User: How does an antibody grip a surface where charged side chains, exposed strand backbone and hydrophobic patches lie side by side? Any polar group it covers gives up water and needs a partner in return. That is the problem at this site on transcription elongation factor 1 homolog, from Apocrita.

The target sequence is: MGRRKSKRKPPIKRKAIQPLDTQFNCPFCNHEKSCDVKMDKSRNTAKITCRVCLEDFQTTVNLLSEPLDVYNDWIDACENAN

The starting antibody Fv is: VH: QVQLVQSGAEVKKPGSSVKVSCKASGYTSTSNSLHWVRQAPGQGLEWIGVINSDFDQTAYNQKFKGRATITADKSTSTAYMELSSLRSEDTAVYYCARKSDSYRTPIPIFAVWGQGTLVTVSS VL: QIQLTQSPSSLSASVGDRVTITCSASSSVSDVYWYQQKPGKAPKAWIYKTSNLESGVPSRFSGSGSGTDYTLTISSLQPEDFATYYCQQRIYYPLTFGGGTKVEIK

Reply: Every structure and binding outcome here is computed, not measured. Each variant is compared with the baseline, meaning the best design so far. Residues are numbered sequentially along each chain, not by an antibody numbering scheme.

User: Heavy-chain K99, in CDR-H3, hydrogen-bonds to the backbone of target D56. True or false: the K99→L variant would outperform the baseline.

Reply: False, it is predicted to underperform by a wide margin. No reliable binding arrangement emerges, so its contacts are unknown. Leucine's side chain cannot donate a hydrogen bond, which probably leaves that piece of target backbone without a partner.

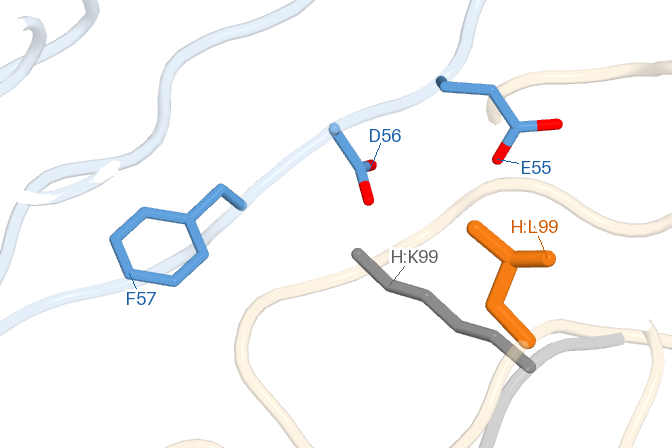
Heavy-chain K99→L laid onto the baseline pose, with the old side chain gray, the new one orange, and target E55, D56 and F57 blue. The close-ups each come from a single predicted structure, whose polar contacts are dashed; the text follows the consensus of the predictions, so the two can differ.

User: Heavy-chain Y103, in CDR-H3, lies along target Q58, T59 and T60, hydrogen-bonding to both threonines. Does Y103→Q lose or gain affinity?

Reply: It loses predicted affinity, and the antibody's placement becomes uncertain. Glutamine can still form hydrogen bonds, so the missing ingredient may be the broad ring resting against the strand.

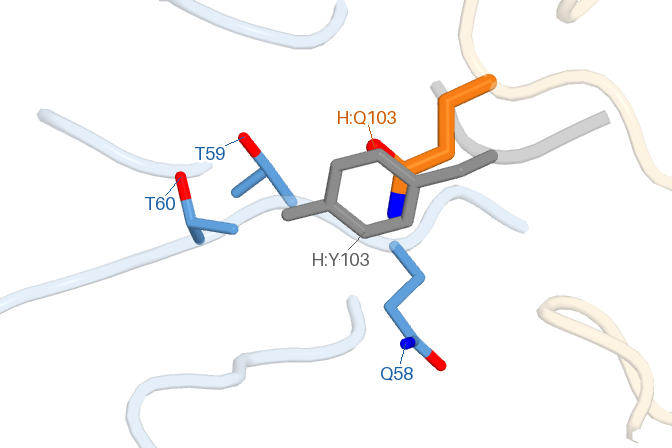
Heavy-chain Y103→Q beside target Q58, T59 and T60.

User: Heavy-chain P106, in CDR-H3, nestles against target F57, A77 and C78. Is the interaction likely to be reinforced by P106→A?

Reply: No, it is predicted to stay much as it is, so the baseline keeps proline. Alanine reaches the same residues, although heavy-chain Y103 loses some contact with target Q58 and T59. A small nonpolar side chain seems sufficient here.

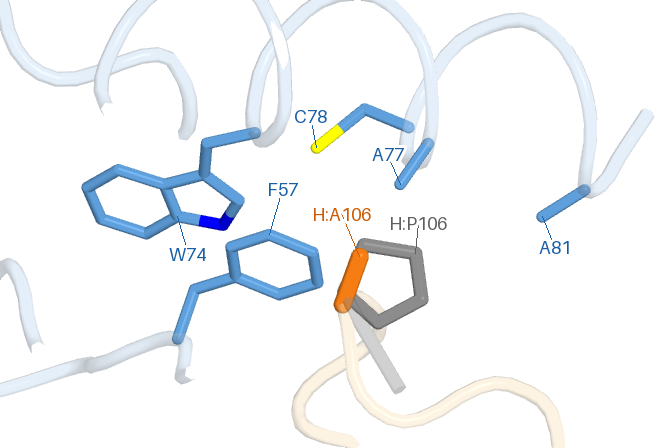
Heavy-chain P106→A among target F57, W74, A77, C78 and A81.

User: Heavy-chain P108, also in CDR-H3, rests on target F28 and E55. True or false: P108→R would bind better than the baseline.

Reply: False, it is expected to bind far worse. The complex cannot be modelled with confidence. Arginine might seem a partner for target E55, but it is probably too bulky for this spot, and removing proline may loosen the loop.

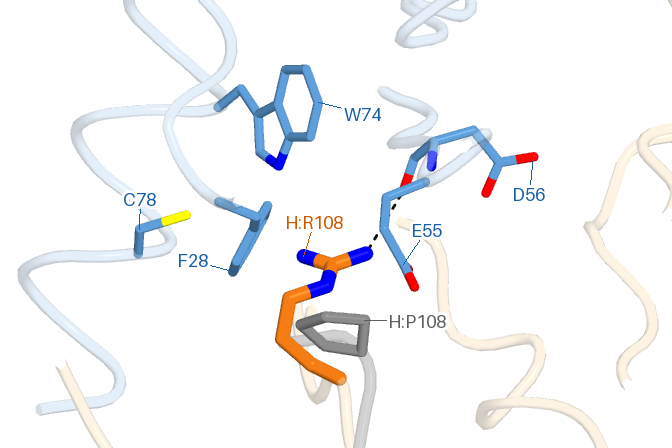
Heavy-chain P108→R with target F28, E55, D56, W74 and C78.

User: Light-chain N52, in CDR-L2, touches target N82. Does the N52→Y variant lose or gain affinity?

Reply: Neither gain nor loss is predicted, and the swap is not kept. Tyrosine still meets target N82, while contacts lapse between heavy-chain F55 and target D36, and between light-chain Y48 and target A81. A ring at the very end of the target chain apparently adds little.

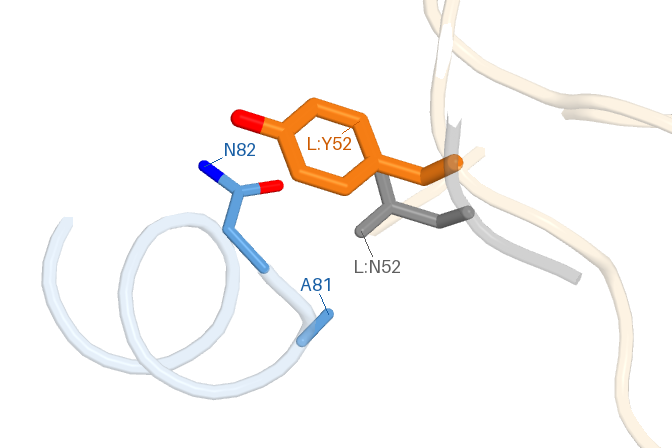
Light-chain N52→Y near target A81 and N82.

User: Light-chain Y48, a framework residue, leans on target A81 and hydrogen-bonds to its backbone. Is Y48→E likely to reinforce the interaction?

Reply: No, it is predicted to undermine it. The variant has no dependable docked position. Glutamate presumably fails to replace the ring's nonpolar contact, and puts a charge beside the alanine's methyl group.

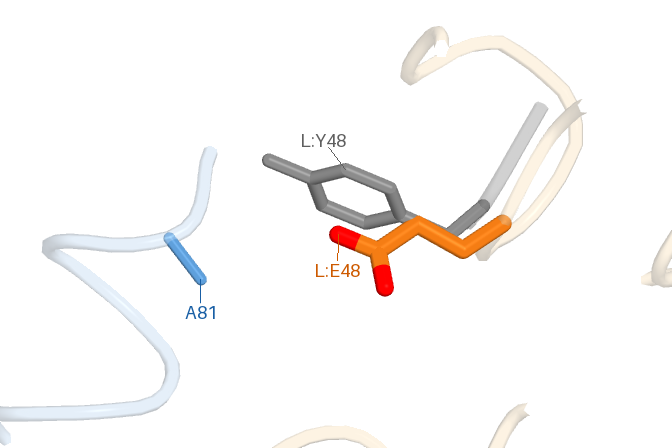
Light-chain Y48→E next to target A81.

User: Back at light-chain N52, which contacts target N82, true or false: N52→P would outperform the baseline.

Reply: False, the two are predicted to tie, so asparagine stays. Proline keeps the contact with target N82, while heavy-chain F55 parts from target I48 and heavy-chain Y103 loses its bond to the target T59 backbone. The asparagine's amide appears dispensable.

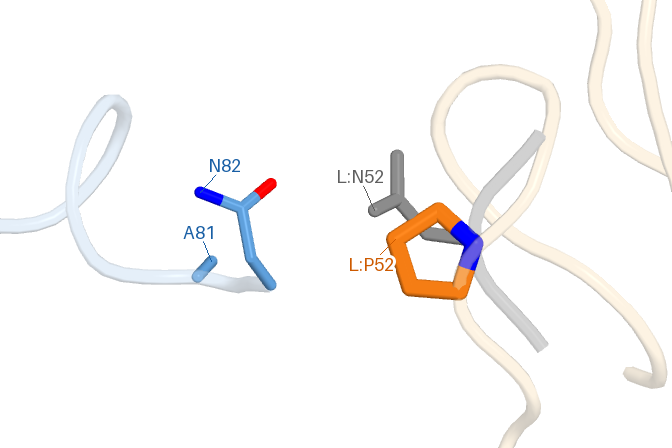
Light-chain N52→P near target A81 and N82.

User: Heavy-chain T58, in CDR-H2, only grazes target L54. Does affinity rise or fall with T58→F?

Reply: Predicted affinity falls, and no trustworthy pose results. So faint an original contact does not explain the loss. A large ring might disturb the neighbouring residues that surround target L54.

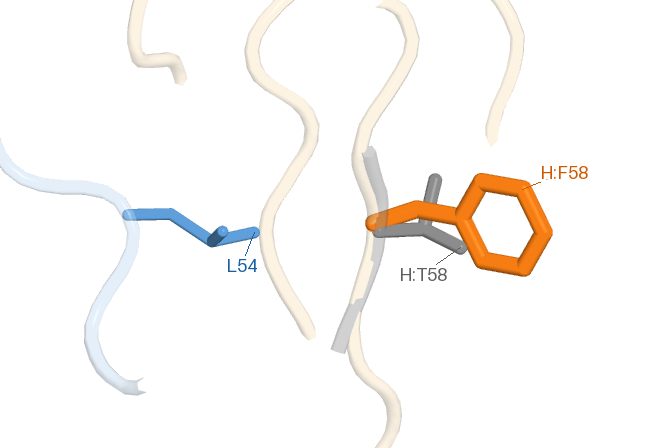
Heavy-chain T58→F beside target L54.

User: Heavy-chain N32, in CDR-H1, has only marginal contact with target K47 and D56. Is N32→T likely to strengthen the interaction?

Reply: Yes, it is predicted to strengthen it, and this variant becomes the baseline. Threonine hydrogen-bonds to target D56, and neighbouring heavy-chain S31 now bonds to target K47. In exchange, heavy-chain N52 loses its bond to target T49, heavy-chain Y103 loses its bonds to the target backbone, and heavy-chain D54 sits near the similarly negative target D56. A well-placed hydroxyl, with the added bonding next door, plausibly outweighs those costs.

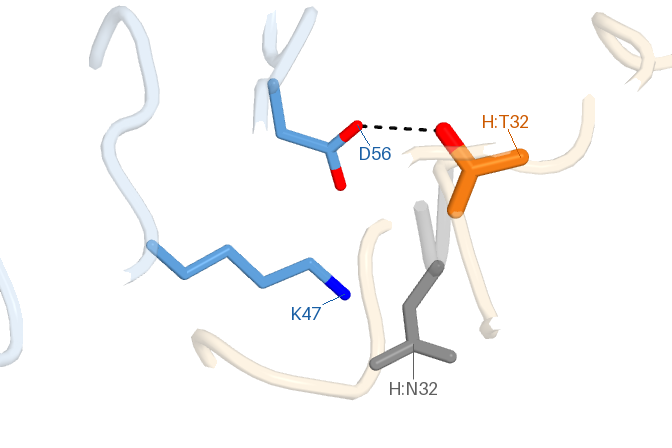
Heavy-chain N32→T with target K47 and D56.

User: In this new baseline, heavy-chain P108 still sits against target F28 and E55. True or false: P108→R would improve binding in this setting.

Reply: False, predicted binding is again much worse, with no convincing complex. The repeat suggests a local problem of space or loop shape that the CDR-H1 swap does not relieve.

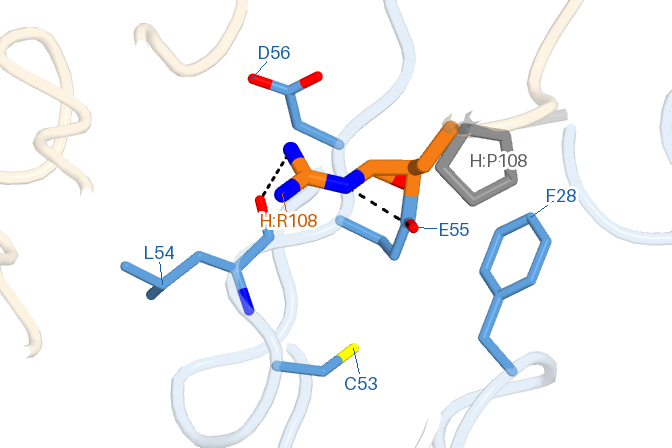
Heavy-chain P108→R with target F28, C53, L54, E55 and D56.

User: Heavy-chain N52, in CDR-H2, hydrogen-bonds to target D56 and the backbone of target L54. Does N52→I lose or gain affinity?

Reply: It loses a great deal of predicted affinity, and its binding mode is unresolved. Isoleucine is similar in size but cannot make either bond, so it probably covers polar target groups without satisfying them.

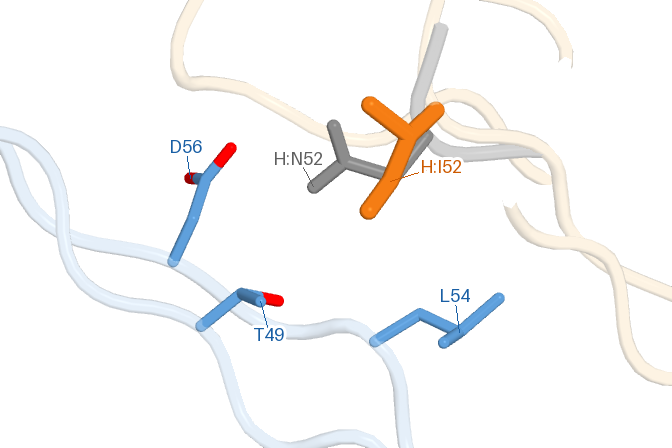
Heavy-chain N52→I laid onto the baseline pose, with target T49, L54 and D56.

User: Light-chain N52 now just brushes target A81 and N82. Is the interaction likely to be reinforced by N52→I?

Reply: No, modelled binding is about the same, and the baseline stands. Isoleucine settles against target N82, while light-chain Y48 loses its bond to the target A81 backbone. With tyrosine, proline and isoleucine all tolerated, this looks like a permissive edge position.

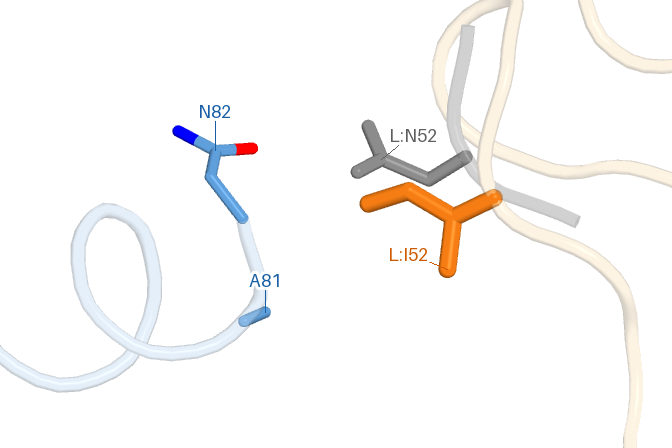
Light-chain N52→I near target A81 and N82.

User: In the baseline, light-chain Y48 both touches target A81 and bonds to its backbone. True or false: Y48→F would outperform it.

Reply: True, it is predicted to bind better, and the swap joins heavy-chain N32→T in the baseline. Phenylalanine stays against target A81 without the hydrogen bond, and heavy-chain F55 loses contact with target I48. Together with the glutamate result, this suggests that the ring is what matters. The hydroxyl may cost more to strip of water than its bond repays.

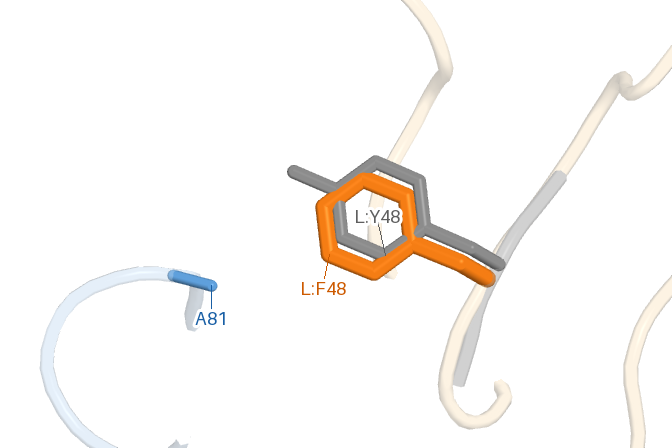
Light-chain Y48→F next to target A81.

User: Heavy-chain R104, in CDR-H3, lies over target F57 and T59, hydrogen-bonds to that threonine, pairs backbones with target Q58 and forms a salt bridge with target D73. Does R104→Y gain or lose affinity?

Reply: It is expected to lose affinity. Tyrosine still touches target T59 and bonds to target T60, but arginine's other interactions disappear, as does the bond from heavy-chain Y103 to target T60. The ring probably cannot replace arginine's combination of reach and positive charge.

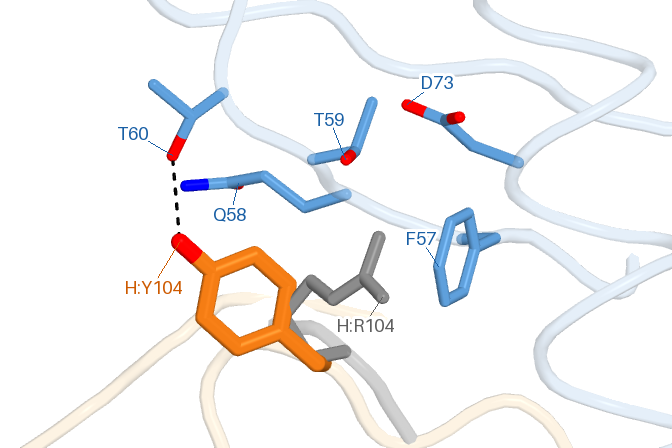
Heavy-chain R104→Y with target F57, Q58, T59, T60 and D73.

User: Heavy-chain F55, in CDR-H2, spreads across target K38, K47 and T49. Is F55→I likely to reinforce the interaction?

Reply: Yes, the predicted gain is large, and the swap is carried into the baseline. Isoleucine itself contacts only target T49, and the backbone of heavy-chain D54 loses its bond to target K38. However, heavy-chain T30 now meets target Q58, and heavy-chain N52 closes against target L54. The smaller side chain may let the surrounding loops seat better, though the contacts alone hardly account for so large an effect.

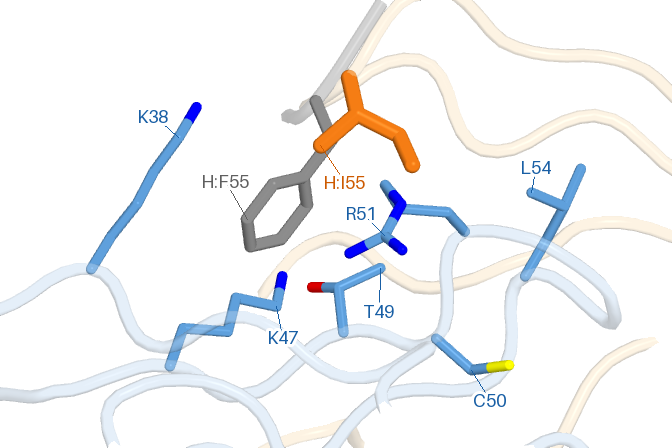
Heavy-chain F55→I with target K38, K47, T49, R51 and L54.

User: Heavy-chain S33, in CDR-H1, hydrogen-bonds to target E55. True or false: S33→E would bind better than the baseline.

Reply: False, it is predicted to bind far worse, and it cannot be placed reliably on the target. The swap trades a hydrogen-bond donor for a longer, negative side chain, which likely repels target E55.

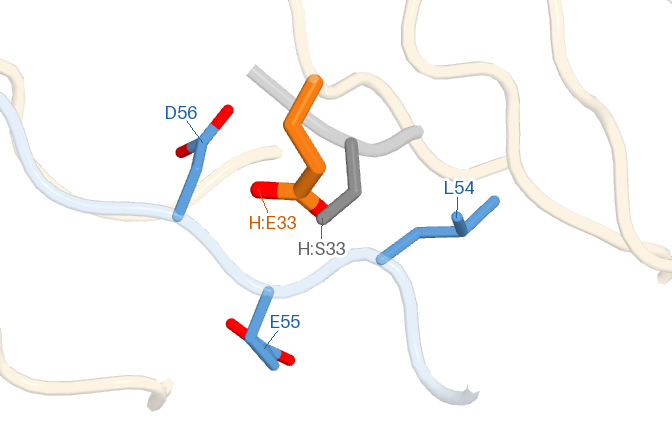
Heavy-chain S33→E beside target L54, E55 and D56.

User: Light-chain Y33, in CDR-L1, makes only glancing contact with target F28. Does Y33→L lose or gain affinity?

Reply: Computed affinity drops sharply, leaving the bound geometry in doubt. The direct contact does not explain this. One possibility is that the tyrosine supports nearby binding loops.

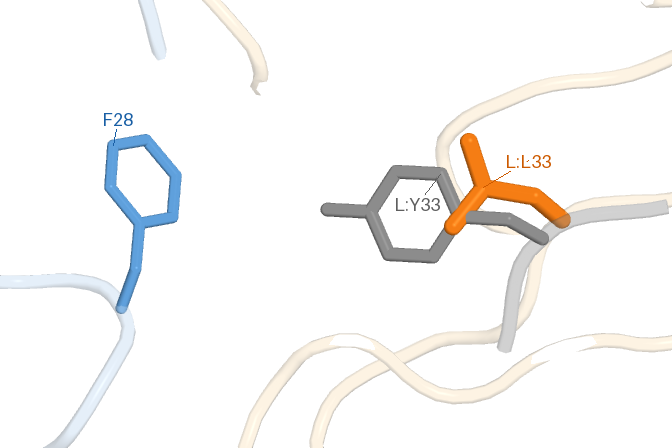
Light-chain Y33→L near target F28.

User: Returning to heavy-chain S33 and its bond with target E55, is S33→G likely to reinforce the interaction?

Reply: No, it is predicted to undermine it severely. Glycine loses that bond and only skims target L54 and D56, while heavy-chain D54 gains contact with target K47. Since glycine adds neither bulk nor charge, the serine hydroxyl itself seems important, though extra flexibility could contribute.

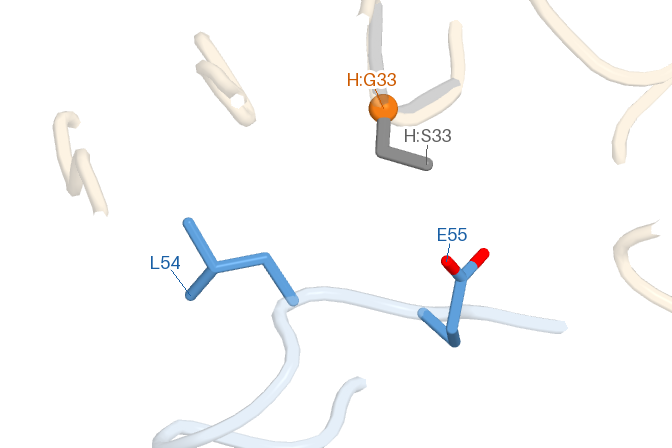
Heavy-chain S33→G beside target L54 and E55.

User: Which design ranks highest overall?

Reply: The one carrying heavy-chain N32→T and F55→I with light-chain Y48→F. It is predicted to bind far better than the start, and its interface is modelled with confidence.

Its sequence is: VH: QVQLVQSGAEVKKPGSSVKVSCKASGYTSTSTSLHWVRQAPGQGLEWIGVINSDIDQTAYNQKFKGRATITADKSTSTAYMELSSLRSEDTAVYYCARKSDSYRTPIPIFAVWGQGTLVTVSS VL: QIQLTQSPSSLSASVGDRVTITCSASSSVSDVYWYQQKPGKAPKAWIFKTSNLESGVPSRFSGSGSGTDYTLTISSLQPEDFATYYCQQRIYYPLTFGGGTKVEIK

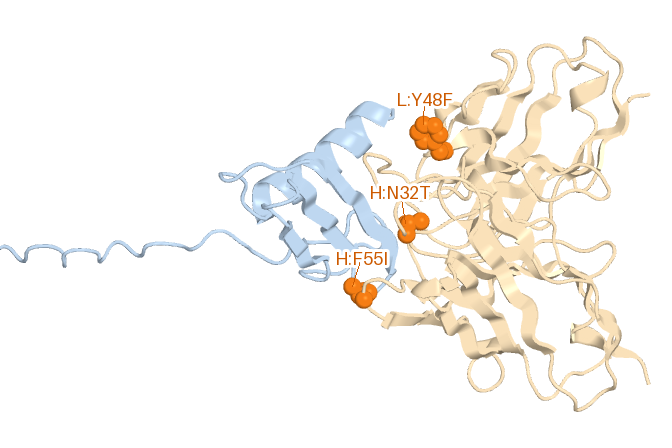
The whole final complex, with the target pale blue, the binder pale orange, and the side chains that differ from the start as orange spheres.

User: What does this target want from a binder?

Reply: The predictions favor closely fitted polar partners around target E55 and D56. Heavy-chain S33 and H35 hydrogen-bond to the glutamate, and light-chain R90 forms a salt bridge with it, while heavy-chain T32, N52 and K99 engage the aspartate. Farther along that strand, they favor an aromatic ring at heavy-chain 103 and arginine at heavy-chain 104, which also reaches target D73.

Against the nonpolar patch of target F28, F57, A77 and C78, they favor compact residues: proline or alanine at heavy-chain 106, and proline at heavy-chain 108. Target A81 is best matched by a plain phenyl ring at light-chain 48, and target T49 by isoleucine rather than phenylalanine at heavy-chain 55. Light-chain 52 accepts varied side chains without benefit.

The predictions argue against removing hydrogen-bond donors around the target's acidic pair, placing negative charge at heavy-chain 33 or light-chain 48, and putting bulky side chains at heavy-chain 58 or 108. They also favor keeping light-chain Y33, which shows that a residue with little direct contact is not necessarily free to change.